# Designing a minibinder against a prefoldin alpha subunit

How can one small protein complement a surface that mixes backbone hydrogen-bonding groups, greasy side chains and charges of both signs? This site on the prefoldin alpha subunit from Tremellomycetes poses that problem, with β-strands lying beside helices that carry both nonpolar and charged residues. Every structure and outcome here comes from computation, and no affinity has been measured.

Target sequence: MADQKIAQVQGQLQSETVAFQKIENGKSELDLAGIIEARQRLDSQFSENELVLKEFNILKPHNTVYKLIGPGLVPQDASEAKVNVEKRLEFIKSEIQRVESQLKEAESKAARKKEDIILLQQQFQALQAPSGGPQ

Starting binder, 87 residues: MKEFRIVIFKTSEGRYLIRFYDGDNPNFILIESEDADKELLEALKSLLKIAKKNKKTKGIITLSRESYEVIKKNPEIKEKFEFIIED

Here is the predicted structure of the unmutated complex.
Amino acid sequence: MADQKIAQVQGQLQSETVAFQKIENGKSELDLAGIIEARQRLDSQFSENELVLKEFNILKPHNTVYKLIGPGLVPQDASEAKVNVEKRLEFIKSEIQRVESQLKEAESKAARKKEDIILLQQQFQALQAPSGGPQ
Amino acid sequence: MKEFRIVIFKTSEGRYLIRFYDGDNPNFILIESEDADKELLEALKSLLKIAKKNKKTKGIITLSRESYEVIKKNPEIKEKFEFIIED
């Protein structure tokens, strides 16, 4: 009874510890550290593209937007360039929302694993107490 | 009249927006390619040609430290401009 329970708790503790380490250490697709880095990168991208849009919003008809083709500067459609920046901002905004959801989920999973590990450690300690058998 | 003013902005996605002035009239170069740093250098060569054609004596570039490090690796272009580094 007690020996079987100890082995069960040890197996559960090992399994939960591995799962927690995968979430924290980036050994999975959706690790916490990777999600935080993605969130920070998306914030920077959003701010930078807002500055680009601000420049395009003050364009006058005589202002020209160029692209480089080989060694030459070629005029391009300023309205199309502006719309493309606006679309990029909307895409980045939607990506921020998605990553925020992933972050909340990863943080919740990590917290739950950590709590489970603490409970299993307490059970293991209780099962090995010198003065008793199963508690 | 004598100054050729350029402002370079680089996104964290690696794209460049270059603003240059013909008098008080701003124009833009948008660089979105995978070789954005190489295209930045080519764009500056093109702007030097425009500056020479317009008899400008001084090219002044306002840019970030990161963008300056790209230009710094090409001494031939670096020598042709004065830099104001903002970050």
């Amino acid at each position: 009874m007690a020996d079987q329970k100890i082995a069960q708790v040890q197996g559960q503790l090992q399994s939960e510890t591995v799962a927690f380490q995968k979430i924290e250490n980036g050994k999975s697709e959706l690790d916490l550290a990777g999600i935080i880095e993605a969130r920070q990168r998306l914030d920077s991208q959003f701010s930078e593209n807002e500055l680009v849009l601000k420049e395009f919003n003050i364009l006058k008809p005589h202002n020209t937007v160029y692209k480089l083709i080989g060694p030459g500067l070629v005029p391009q459609d300023a309205s199309e360039a502006k719309v493309n920046v606006e679309k990029r901002l909307e895409f980045i905004k939607s990506e921020i929302q998605r990553v925020e959801s992933q972050l909340k989920e990863a943080e919740s999973k990590a917290a739950r694993k950590k709590e489970d590990i603490i409970l299993l450690q307490q059970q293991f300690q209780a099962l090995q107490a010198p003065s008793g058998g199963p508690q | 009249m004598k100054e050729f003013r350029i402002v370079i902005f680089k996104t964290s996605e690696g794209r460049y927006l270059i603003r240059f002035y013909d008098g008080d009239n701003p124009n833009f170069i948008l660089i979105e390619s995978e070789d954005a740093d190489k295209e930045l250098l080519e764009a500056l060569k093109s702007l030097l040609k425009i500056a020479k054609k317009n008899k400008k004596t001084k090219g002044i570039i306002t840019l970030s430290r990161e963008s300056y490090e790209v230009i710094k690796k090409n001494p031939e272009i670096k020598e042709k401009f004065e830099f104001i580094i903002e970050d």

In the starting model, binder strand 3 pairs with the backbone of target Thr64 and Tyr66. Strands 1 and 2 meet the target's helices, while binder helix 1 lies against target Leu68 and Leu73. Each mutant carries substitutions in the binder and is compared with its parent, the best design so far, called the baseline.

## 1. E32D

Glu32, in a binder loop, forms a salt bridge with target Arg88. Shortening it to aspartate leaves predicted affinity about the same, and the baseline stands. Asp32 makes no persistent contact, which suggests that this bridge contributes little.

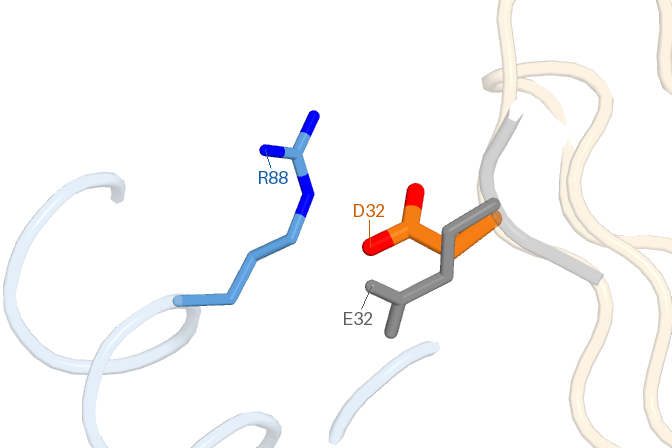
E32D beside target Arg88, with the old side chain gray, the new one orange and the target blue. In every panel, a dashed line is a polar contact in that particular model; only those that persist from model to model count as bonds in the text.

## 2. E13D

Binder loop residue Glu13 rests on target Gln45 and hydrogen-bonds to target Asn49. With aspartate, the modelled interaction gets stronger, and this mutant becomes the baseline. Asp13 still meets Gln45 but trades the hydrogen bond for a salt bridge to target Arg88. The shorter side chain probably places its charge more usefully.

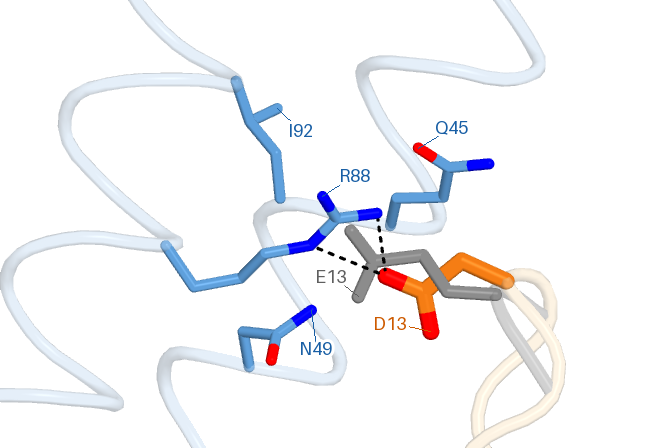
E13D with target Gln45, Asn49, Arg88 and Ile92.

## 3. F20Y+I29V+E39A

Binder Phe20 (strand 2), Ile29 (strand 3) and Glu39 (helix 1) contact target Tyr66, Leu73 and Leu68, respectively. Replacing all three brings a predicted loss, so none is kept. The binder can no longer be placed reliably, and no single substitution can be blamed.

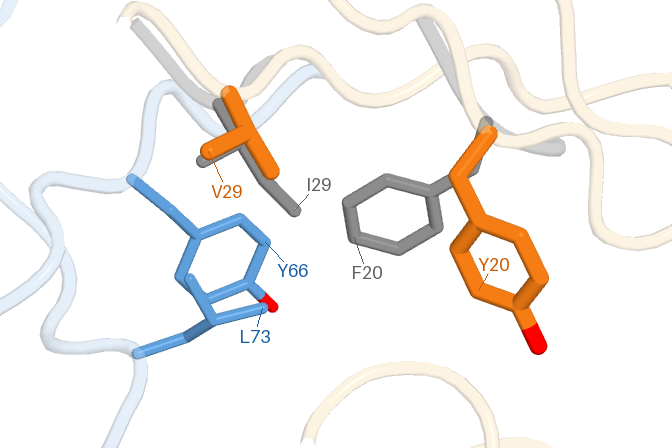
I29V and F20Y with target Tyr66 and Leu73.

## 4. L17V+F20M+E42T

On binder strand 2, Leu17 touches target Val52 and Phe56, and Phe20 touches target Tyr66. Glu42, on binder helix 1, grazes target Leu68, Gly70 and Pro71. Predicted affinity decreases, and the baseline is unchanged.

Val17 hardly reaches Val52, Met20 has no lasting contact, and binder Leu30 loses its contact with Phe56 and its backbone bond to Tyr66. Thr42 settles on Pro71, and binder Leu47 and Ile50 on target Leu73, but these additions apparently cannot offset the sheet's thinner packing.

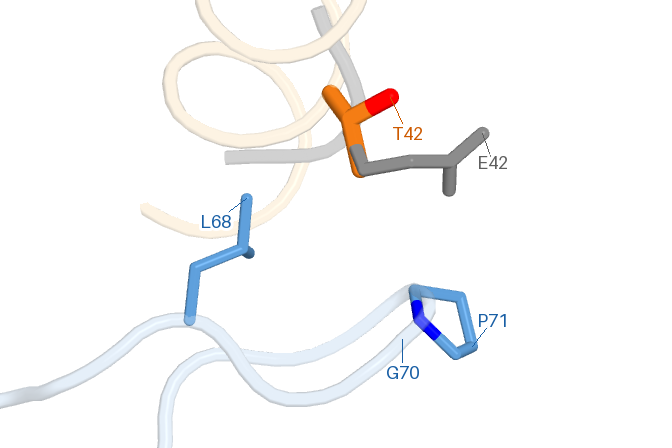
E42T with target Leu68, Gly70 and Pro71.

## 5. I50R

Ile50, on binder helix 1, only brushes target Leu73. Arginine yields a predicted gain and is carried forward. Arg50 hydrogen-bonds to target Tyr66, so the benefit likely comes from a long polar side chain reaching a partner unavailable to isoleucine.

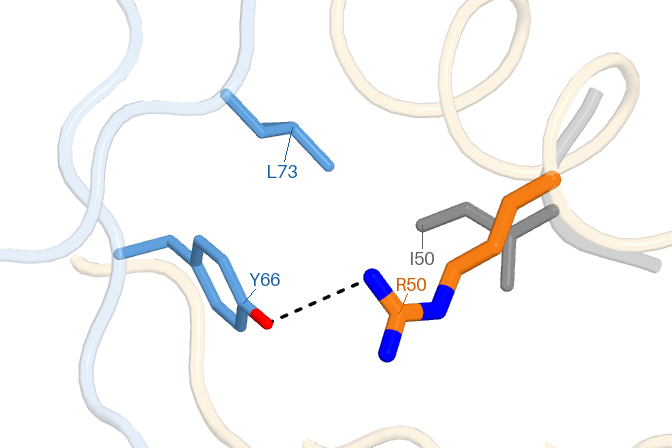
I50R with target Tyr66 and Leu73.

## 6. N27T+F28L+I29V

On binder strand 3, Asn27 contacts target Thr64 and Tyr66, and Ile29 meets target Leu73. Between them, Phe28 pairs with the target backbone and lies against target Glu55, Phe56, Leu59 and Val65. The modelled interaction gets far weaker, and the mutant is dropped. No dependable binding arrangement emerges. Changing three consecutive residues may disturb the paired strand, but their separate effects cannot be read here.

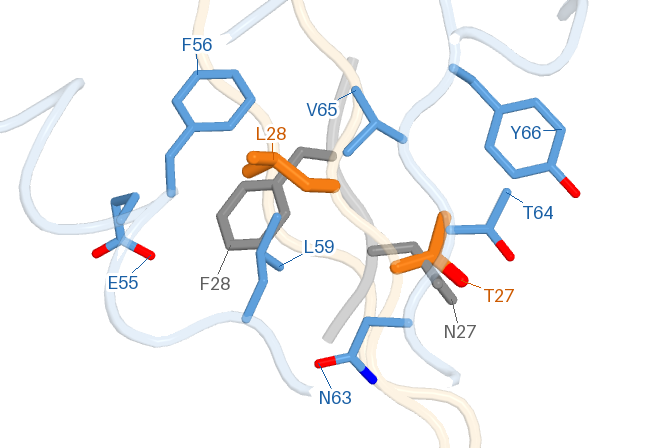
F28L and N27T with target Glu55, Phe56, Leu59 and Asn63 through Tyr66.

## 7. P26Q+I29S+L47F

Binder Pro26, on strand 3, touches target Asn63 and bonds to it through its own backbone. Binder Ile29 rests on target Leu73, which Leu47 of helix 1 just reaches. The predicted loss is large, and the baseline stays. The model cannot settle on a complex. Lost nonpolar surface at position 29 or crowding at 47 could contribute.

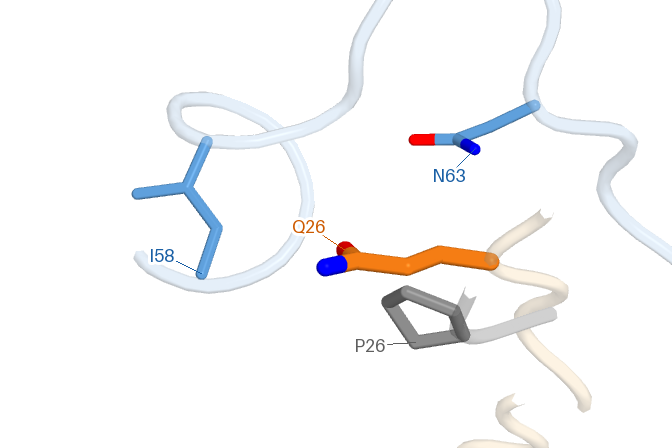
P26Q with target Ile58 and Asn63.

## 8. L47Y

Here binder Leu47, with its marginal contact to target Leu73, changes alone. Predicted affinity decreases sharply, so leucine remains. The binder's placement is uncertain, leaving no contacts to interpret. Both mutants with a ring here fare badly, perhaps because it disrupts how helix 1 fits within the binder.

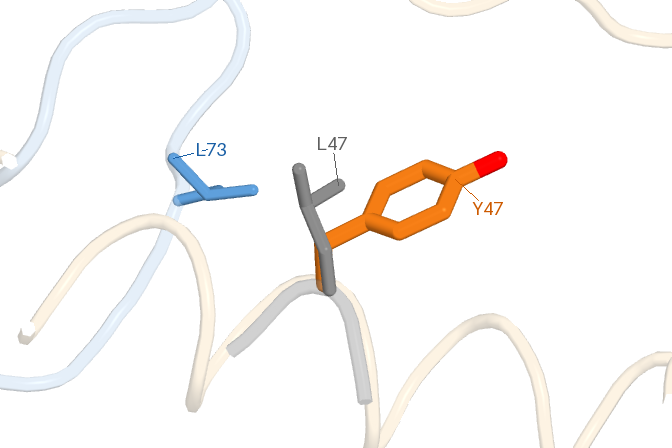
L47Y with target Leu73.

## 9. L30M

Leu30, on binder strand 3, touches target Phe56 and shares a backbone hydrogen bond with target Tyr66. Methionine weakens the modelled interaction and is not retained. Both contacts survive, although binder Asp13 stops leaning on target Arg88. The contacts offer no clear explanation.

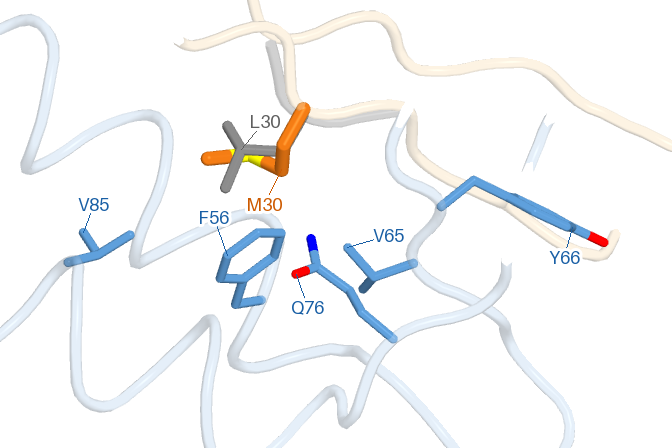
L30M with target Phe56, Val65, Tyr66, Gln76 and Val85.

## 10. F28L

Binder Phe28 sits among target Glu55, Phe56, Leu59 and Val65. With leucine as the only substitution, predicted affinity increases, giving a new baseline. Leu28 lets go of Val65 but keeps the other contacts and the strand pairing, while binder Phe9 picks up target Leu51. A smaller nonpolar group may fit more comfortably. Mutant 6 also contains F28L, showing how a combination can hide a useful substitution.

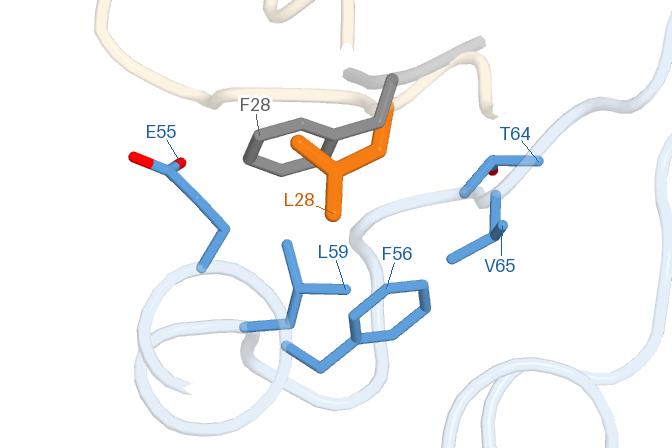
F28L with target Glu55, Phe56, Leu59, Thr64 and Val65.

## 11. R15L+P26L+N27S

Arg15, on binder strand 2, hydrogen-bonds to target Asn49 but lies against the similarly charged target Arg88. Binder Pro26 contacts target Asn63, and binder Asn27 contacts target Thr64 and Tyr66. The result is a predicted gain, and all three substitutions enter the baseline.

Leu15 nestles against target Val52 and Arg88, and binder Glu32 regains its bridge to Arg88. Leu26 pairs with the Thr64 backbone and Ser27 also hydrogen-bonds to Thr64, though binder Phe20 and Leu30 lose contacts with Tyr66. Reduced repulsion and a backbone NH, which proline lacks, are plausible causes, but neither is isolated.

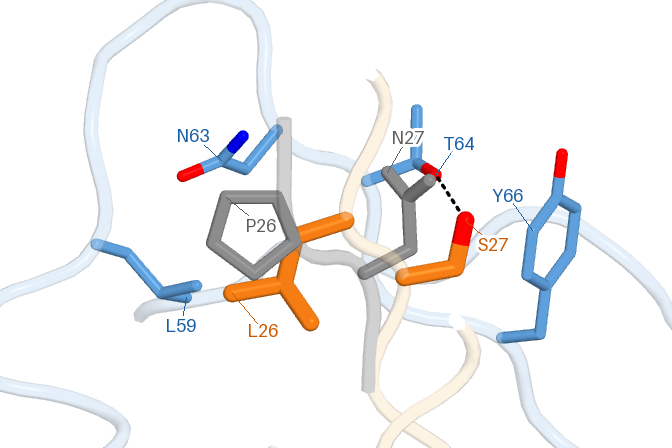
N27S and P26L with target Leu59, Asn63, Thr64 and Tyr66.

## 12. A43R

Ala43, on binder helix 1, lightly touches target Leu68 and Leu73. The modelled interaction gets weaker with arginine, so alanine stays. Arg43 covers Leu73 and strand 3 gains backbone bonds, but binder Ser46 and Leu47 lose their packing against Leu73, as does binder Arg50 against target Tyr66. The added bulk may push the helix away.

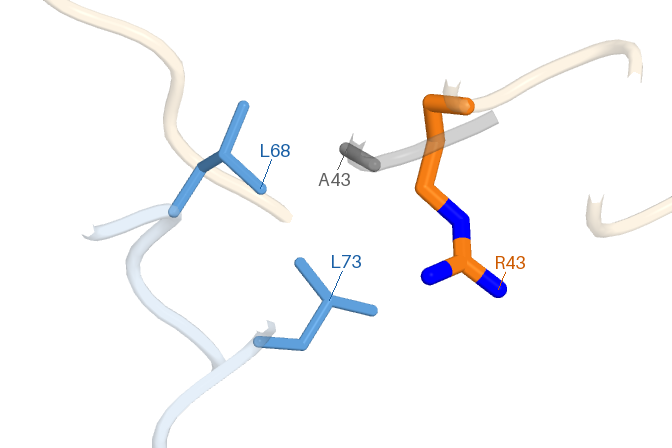
A43R with target Leu68 and Leu73.

## 13. T11N

Thr11, on binder strand 1, lies against target Glu48. Asparagine produces a predicted loss and is set aside. Asn11 keeps that contact and adds a hydrogen bond to target Asn49, while binder Leu15 separates from target Val52. The new polar bond may be worth less than the lost nonpolar contact.

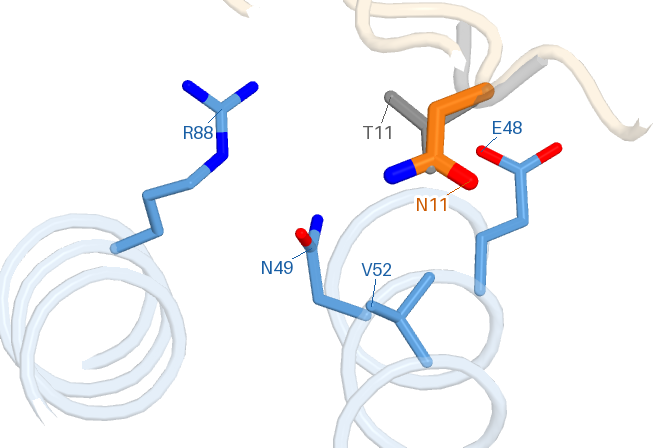
T11N with target Glu48, Asn49, Val52 and Arg88.

## 14. E32D+E42I+S64N

Binder Glu32 bridges to target Arg88, binder Glu42 now rests on target Leu68, and binder loop residue Ser64 has no regular target partner. Predicted affinity holds roughly level, and the baseline is retained. Asp32 exchanges its bridge for a hydrogen bond to target Asn84, Ile42 adds target Pro71, and Asn64 stays unengaged. The effects may be small or may cancel.

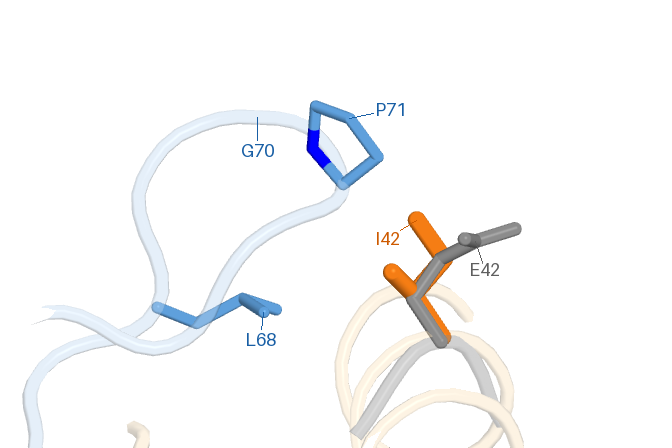
E42I with target Leu68, Gly70 and Pro71.

## 15. E32D

Binder Glu32, paired with target Arg88, is shortened alone in the current baseline. There is no clear predicted gain or loss, so glutamate stays. Asp32 keeps the bridge and bonds to target Asn84. Aspartate thus fares alike with or without the bridge, suggesting that these loop contacts carry little weight.

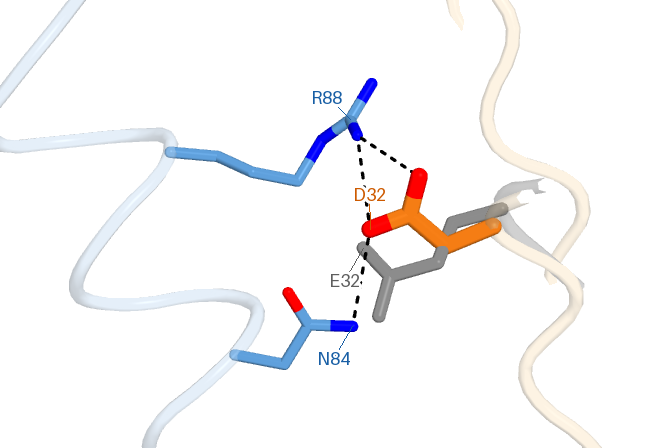
E32D with target Asn84 and Arg88.

## 16. I29V

Binder Ile29 lies against target Leu73. Trimming it to valine leaves the modelled interaction essentially unchanged, and isoleucine is kept. Val29 still reaches Leu73, which probably suffices, while backbone bonds rearrange along strand 3. I29V alone therefore seems unlikely to explain mutants 3 and 6, although their baselines differ from this one.

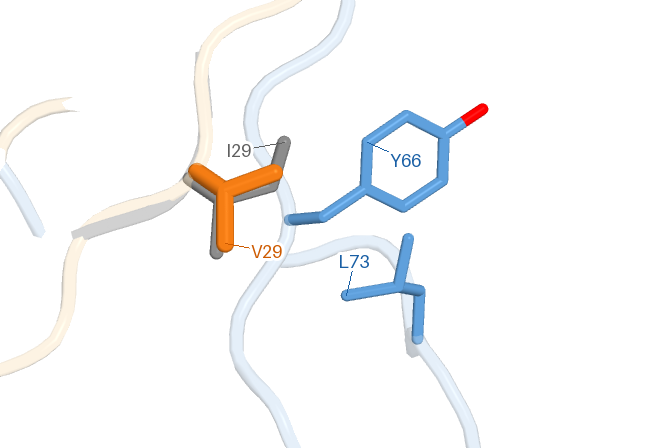
I29V with target Tyr66 and Leu73.

## What this target wants from a binder

The best design is mutant 11, carrying E13D+R15L+P26L+N27S+F28L+I50R. Its modelled interaction is far stronger than the starting binder's, and its interface is predicted with confidence.

Final sequence: MKEFRIVIFKTSDGLYLIRFYDGDNLSLILIESEDADKELLEALKSLLKRAKKNKKTKGIITLSRESYEVIKKNPEIKEKFEFIIED

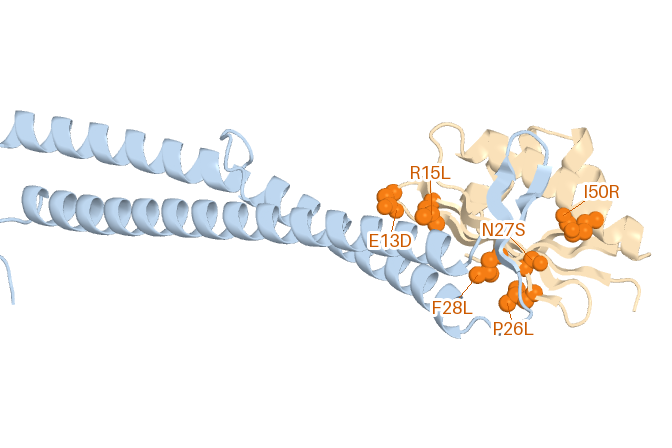
The final complex, with the target pale blue, the binder pale orange and side chains that differ from the start as orange spheres.

The predictions favor a strand that pairs with target Thr64 and Tyr66 through binder positions 26 and 28, surrounded by nonpolar packing. Leucine suits binder positions 28 and 30, against target Phe56, and either isoleucine or valine at 29 covers target Leu73. Binder Phe9, Leu15 and Leu17 gather around target Val52.

Around this core, they favor complementary polar groups: a short acid at binder position 13 and an uncharged residue at 15 near target Arg88, and a long hydrogen-bond donor at 50 for target Tyr66. Binder Ser12 and Arg19 engage target Glu48 and Glu55, respectively, though neither is varied. Either acid serves at binder position 32.

They disfavor an aromatic ring at binder position 47, arginine at 43, methionine at 30, asparagine at 11, and combinations that thin the sheet's packing. An extra hydrogen bond appears to be a poor trade when it costs an established nonpolar fit.